The target was a bacterial NADAR domain-containing protein.

Target sequence: MRGTGYGASIRTQQPHIIFATFGDMDTHPHEIRFYSTNDDYGYMSNFAAYSFELDGTTWPTSEHYFQAMKFNDTTIQKNIRRLASPMLAARAGRDRKKPLRKDWESVKERIMYDAVLAKFTQNPDIAAELIATGNAILIEHTTKDSYWADGGDGSGKNRLGVILMRVRGELTHADDTQ

Starting binder sequence: MTRIERSIAMRENLAKKTVVAIARRKRKLAAAGNLSGRARRQAQKKYRRKIRAAKNLLPILRRVIAELKAM

All structures and binding outcomes were computed predictions, not measurements.

The first step introduced Arg6Ile + Arg11Val into the starting binder, the initial template, and ranked far worse. In the binder's first helix, Arg6 had no stable partner, while Arg11 hydrogen-bonded to the backbone of target Glu170. A valine side chain cannot make that bond, which may explain why the variant could not be reliably placed on the target.

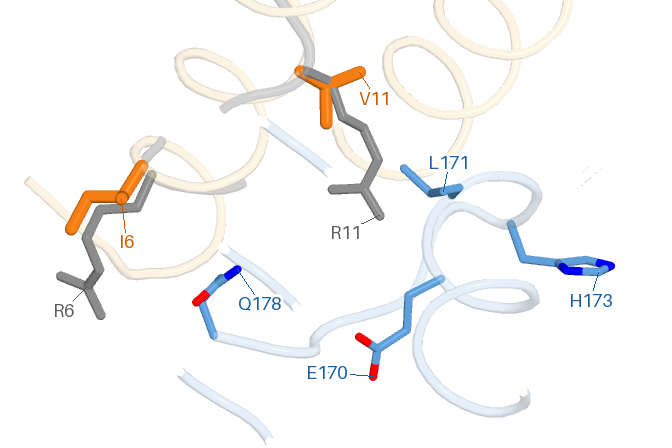
Arg6Ile + Arg11Val overlaid on the template's pose near target Glu170 and Gln178, with old side chains gray, new ones orange and target residues blue. Here and below, any dashes link polar atoms that lie close in one sampled model; some don't hold up in repeat predictions, and the text doesn't count them.

Leu14Val + Val64Leu also ranked far worse. Binder Leu14 had rested against target Thr121, Pro124 and Ala127, and Val64, in the binder's second helix, against target Thr172, His173 and Ala174. No dependable binding mode emerged. Both substitutions preserved hydrophobicity, suggesting a problem of size or shape.

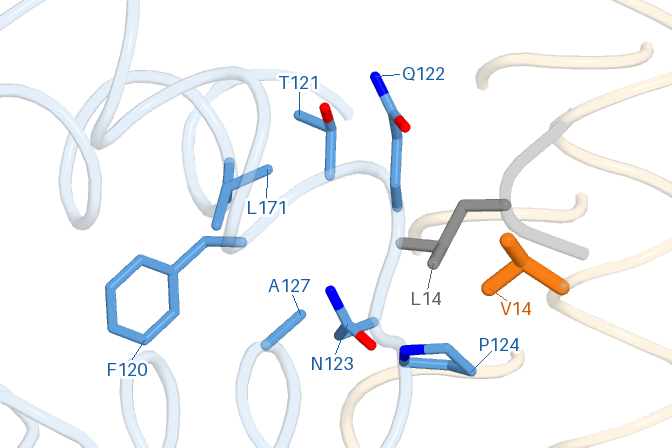
Leu14Val beside target Thr121, Pro124 and Ala127.

With Arg6Ile + Met10Tyr, the design ranked far worse and its placement was uncertain. The binder's flexible Met10 had lain against target Leu117 and Thr121, where a rigid aromatic ring may have fitted poorly, although a cost from Arg6Ile could not be excluded.

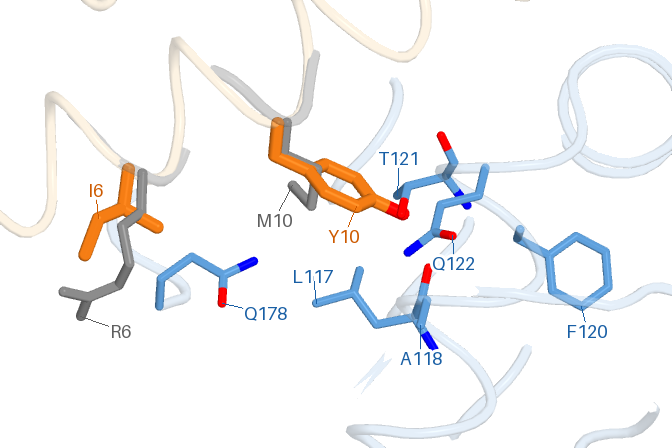
Arg6Ile + Met10Tyr overlaid near target Leu117, Thr121 and Gln178.

Arg6Lys + Leu57Thr ranked far worse, again without a reliable complex. Binder Leu57 had covered a hydrophobic patch formed by target Ala127, Ala128 and Ile131. Since lysine kept the charge at position 6, the smaller, more polar threonine was the likelier cause.

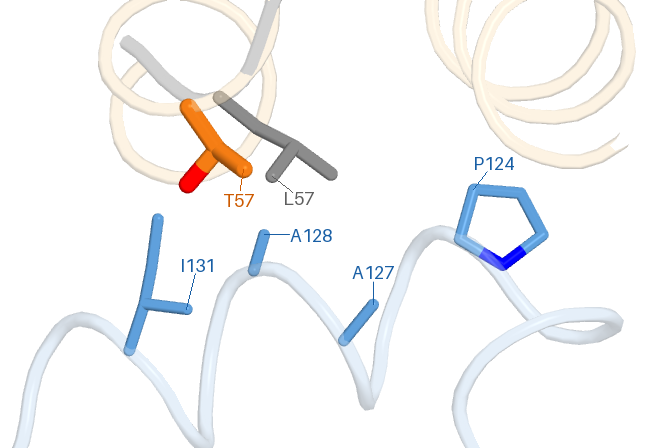
Leu57Thr overlaid near target Ala127, Ala128 and Ile131.

The next step, Arg11Leu + Leu68Asp, ranked far worse and left the binding geometry unresolved. Leucine could not supply the hydrogen bond to target Glu170, while aspartate put a charge where binder Leu68 had touched the methyl-bearing target Ala174. Either could have been responsible.

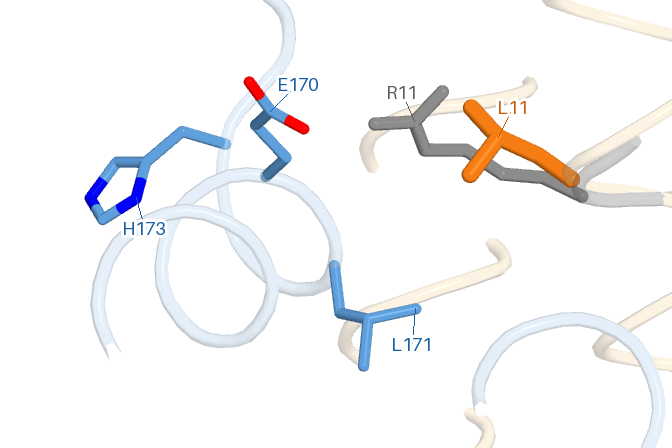
Arg11Leu overlaid near target Glu170, Leu171 and His173.

Arg25Asn + Lys50Ser ranked better and became the template. At binder position 25, a salt bridge to target Asp125 gave way to a hydrogen bond from the shorter, neutral asparagine. Binder Lys50 had only grazed target Glu129, and serine was similarly marginal near Asp125 and Glu129. Elsewhere, binder Ala53 gained contact with target Ala128. Smaller side chains may have let this region settle closer, though neither substitution could be credited alone.

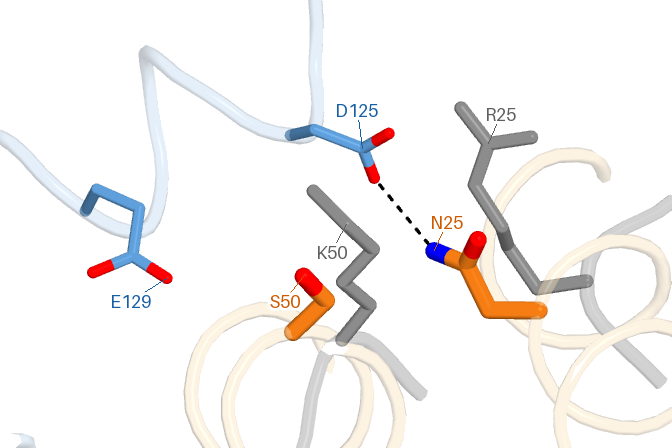
Arg25Asn + Lys50Ser beside target Asp125 and Glu129.

Against this new template, Lys17Val + Arg52Gly ranked far worse. Binder position 17 still touched target Pro124, and position 52 had no lasting partner before or after, so the contacts did not explain the result. Glycine may have destabilized the second helix.

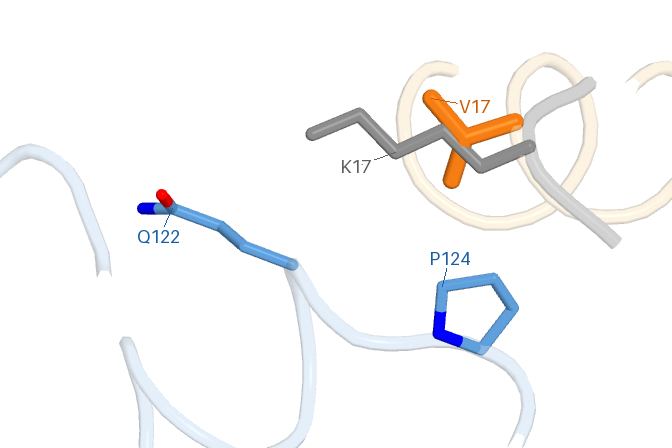
Lys17Val beside target Gln122 and Pro124.

Arg52Lys + Glu67Pro ranked worse. Binder position 52 remained unengaged, but proline only brushed target Ala174, against which the glutamate had packed. Binder Arg63 also lost its hydrogen bond to the backbone of target Thr172. Lacking an amide hydrogen, proline plausibly distorted the end of the helix.

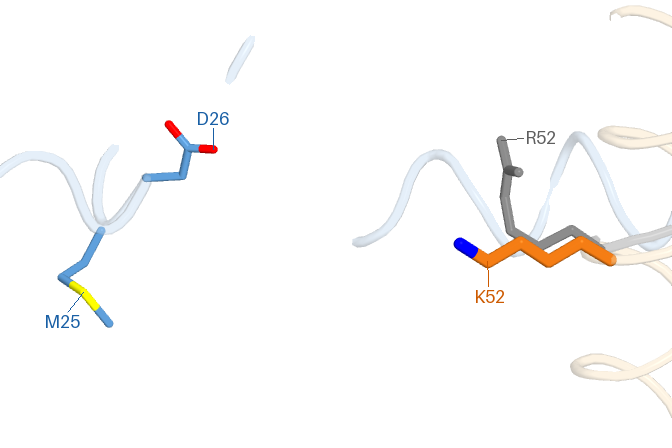
Arg52Lys with target Met25 and Asp26.

A variant carrying Ile4Met + Arg63Phe ranked far worse and could not be positioned with confidence. Binder Ile4 had made no persistent contact, so suspicion fell on the phenylalanine, whose ring could not replace arginine's hydrogen bond to target Thr172.

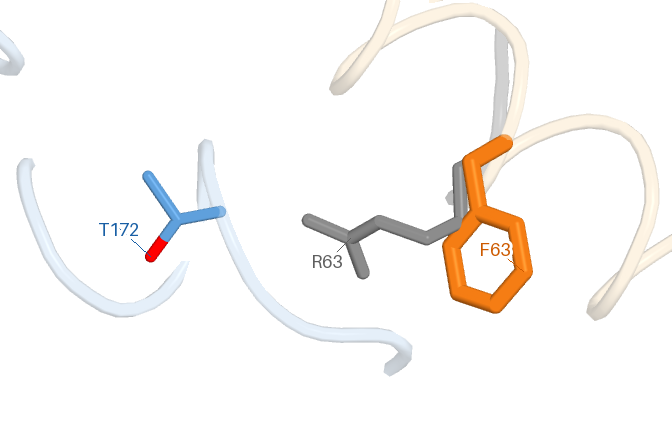
Arg63Phe overlaid near target Thr172.

Thr18Glu + Leu68Arg likewise ranked far worse, with no trustworthy arrangement of the complex. Binder Thr18 had lightly touched target Pro124, and binder Leu68 had leaned on target Ala174. Both substitutions brought longer, charged side chains to nonpolar partners, a possible mismatch.

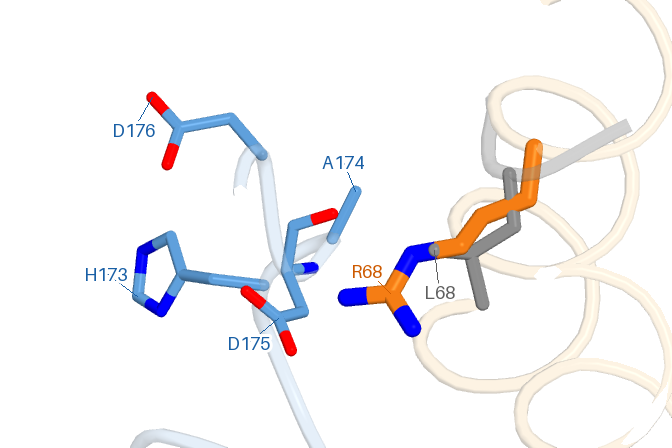
Leu68Arg overlaid near target His173, Ala174 and Asp176.

After Ile60Phe + Glu67Leu, the ranking was far worse. Binder Ile60 had contacted target Thr172, whereas phenylalanine met target Phe22 instead. Leucine preserved the contact with target Ala174, but the bond from binder Arg63 to target Thr172 disappeared. The bulky ring may have shifted this part of the helix.

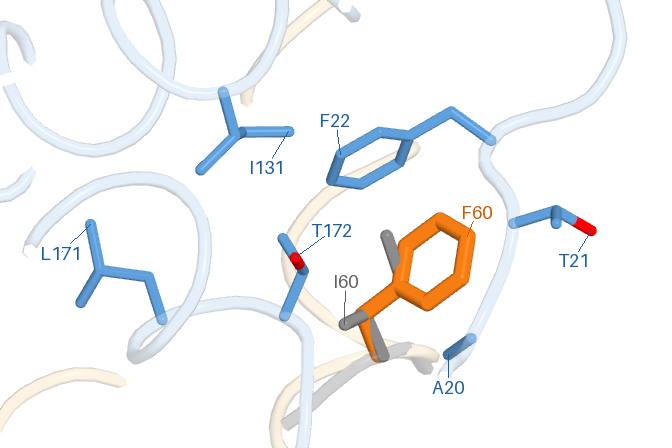
Ile60Phe among target Phe22, Ile131 and Thr172.

Ile4Asn + Val64Leu ranked far worse as well. Binder position 4 stayed without a regular partner, and the new leucine still met target Thr172, His173 and Ala174. Although binder Lys17 gained a hydrogen bond to the backbone of target Gln122, binder Arg63 and Leu68 lost their respective contacts with target Thr172 and Ala174. The larger leucine may have wedged its neighbours away.

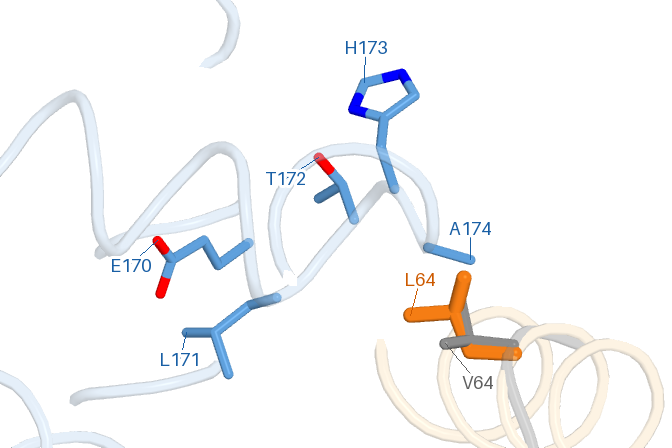
Val64Leu beside target Thr172, His173 and Ala174, with the template overlaid on the new pose.

Ser50Lys + Ala53Ile ranked better and was carried forward as the template. The restored binder Lys50 now formed a salt bridge with target Asp125. Binder Ile53 reached both Ala128 and Glu129 of the target, where alanine had met only Ala128. Charge pairing and fuller packing could each have contributed.

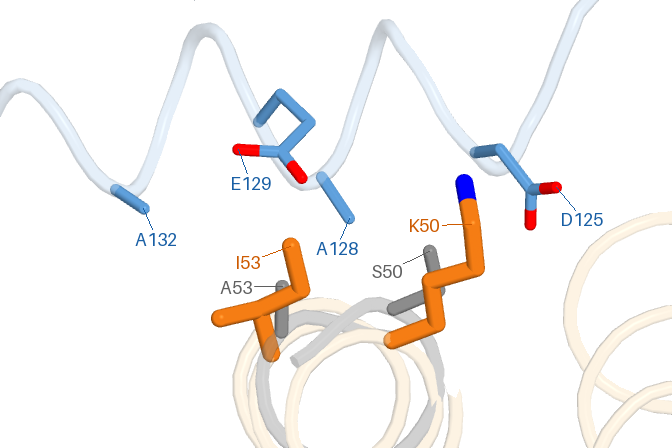
Ser50Lys + Ala53Ile beside target Asp125, Ala128 and Glu129.

Ser7Lys + Asn25Phe ranked about the same and was not retained. Binder position 7, previously unengaged, formed a salt bridge with target Asp176, and binder Lys50 gained one with target Glu129. Phenylalanine lay against target Asp125 without asparagine's hydrogen bond. Gains and losses may have cancelled, or each may have mattered little.

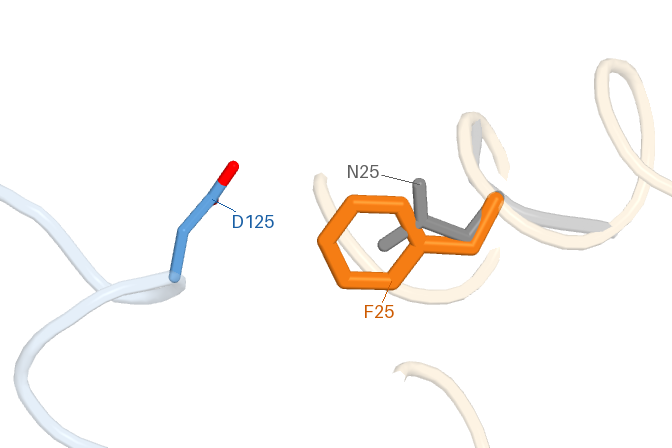
Asn25Phe beside target Asp125, with the template overlaid on the new pose.

Arg3Lys + Leu14Tyr ranked far worse and yielded no reliable placement. Binder Arg3 had rested on target Gln178, and lysine conserved its charge. Tyrosine was the more drastic substitution, putting a large ring and a hydroxyl where leucine had fitted among target Thr121, Pro124 and Ala127.

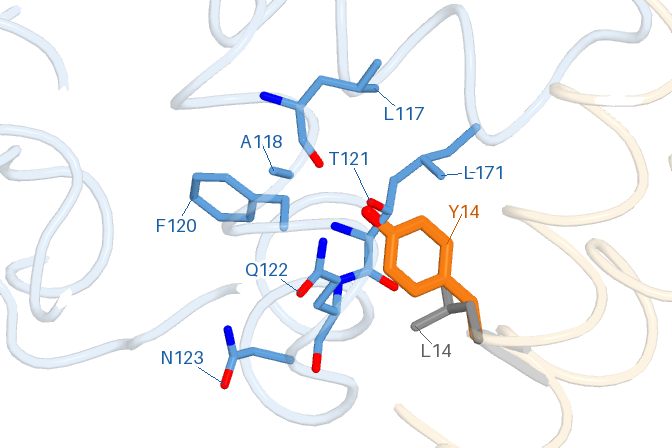
Leu14Tyr overlaid near target Phe120, Thr121 and Leu171.

The ranking was essentially unchanged by Ser7Lys + Arg11His, and the template stood. Lysine added hydrogen bonds to the backbone of target His173 and Ala174, without evident benefit. Histidine kept arginine's bond to the backbone of target Glu170 and also reached that of Leu171, suggesting that another donor could serve here.

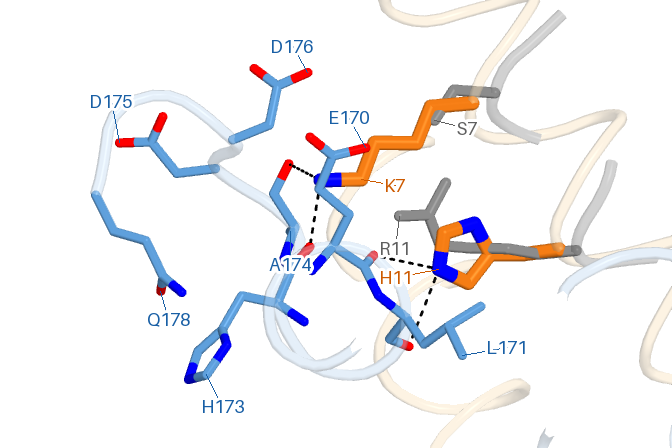
Ser7Lys + Arg11His beside target Glu170, Leu171, His173 and Ala174.

Leu14Phe + Leu57Phe ranked far worse, leaving the binder's orientation uncertain. The leucines had converged from separate helices on the target surface around Ala127. Aromatic rings were probably too bulky at one or both positions.

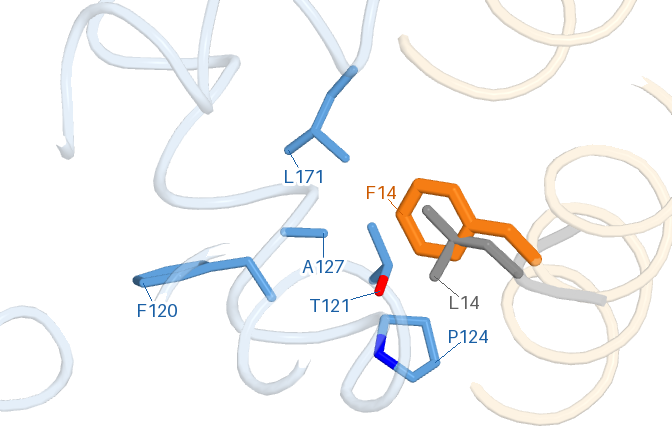
Leu14Phe beside target Thr121, Pro124 and Ala127.

Arg11His + Ile60Thr ranked about level with the template and was not adopted. Histidine again bonded to the backbone of target Glu170, and threonine maintained isoleucine's contact with target Thr172. A compact, branched shape thus seemed more important than strict hydrophobicity at binder position 60.

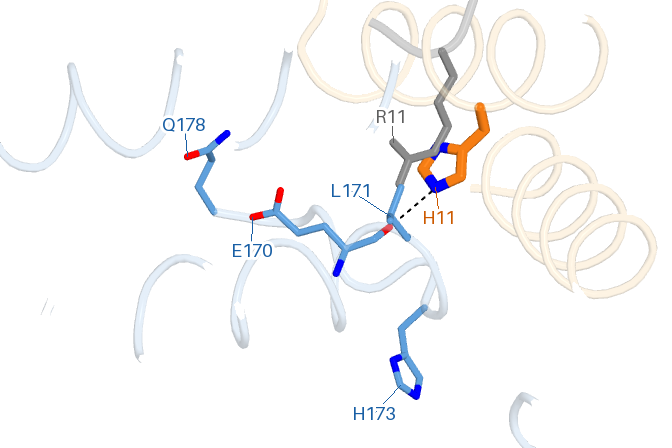
Arg11His beside target Glu170, Leu171 and His173.

The best design came from the Ser50Lys + Ala53Ile step. It ranked far better than the starting binder and had a confidently predicted interface. Because position 50 had returned to lysine, the net change was Arg25Asn + Ala53Ile.

Final binder sequence: MTRIERSIAMRENLAKKTVVAIARNKRKLAAAGNLSGRARRQAQKKYRRKIRIAKNLLPILRRVIAELKAM

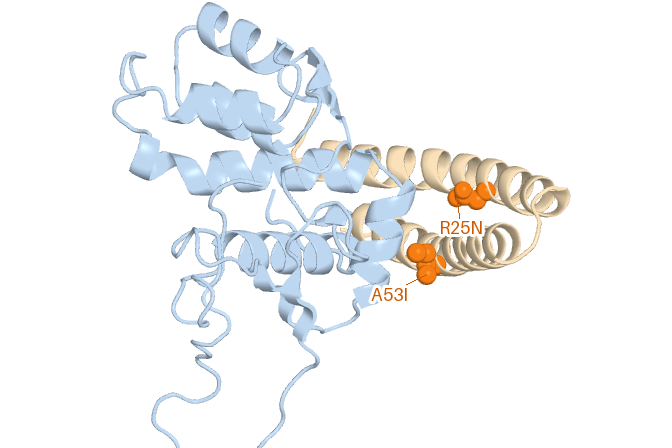
The final complex, with the target pale blue, the binder pale orange and the side chains changed by Arg25Asn + Ala53Ile as orange spheres.

Overall, the predictions favored medium-sized, nonaromatic hydrophobic side chains against the target's helical surface: binder Met10 on target Leu117 and Thr121, binder Leu14 on target Thr121, Pro124 and Ala127, and binder Ile53 and Leu57 around target Ala128. The adjacent acidic target residues suited polar or basic partners, with binder Arg24, Asn25 and Lys50 facing target Asp125, and binder Arg49 facing target Glu129. Along target Glu170 to Ala174, the preferred binder offered hydrogen-bond donors to the backbone (arginine or histidine at 11, arginine at 63), compact branched residues (isoleucine or threonine at 60, valine at 64) and leucine at 68.

Because substitutions came in pairs, individual liabilities remained inferences. The predictions nevertheless disfavored binders that lost those donors, resized Leu14 or Val64, placed aromatic rings at 10, 57 or 60, carried threonine at 57 or charges at 18 or 68, or introduced glycine or proline into the second helix. Extra salt bridges and hydrogen bonds did not by themselves ensure better predicted binding.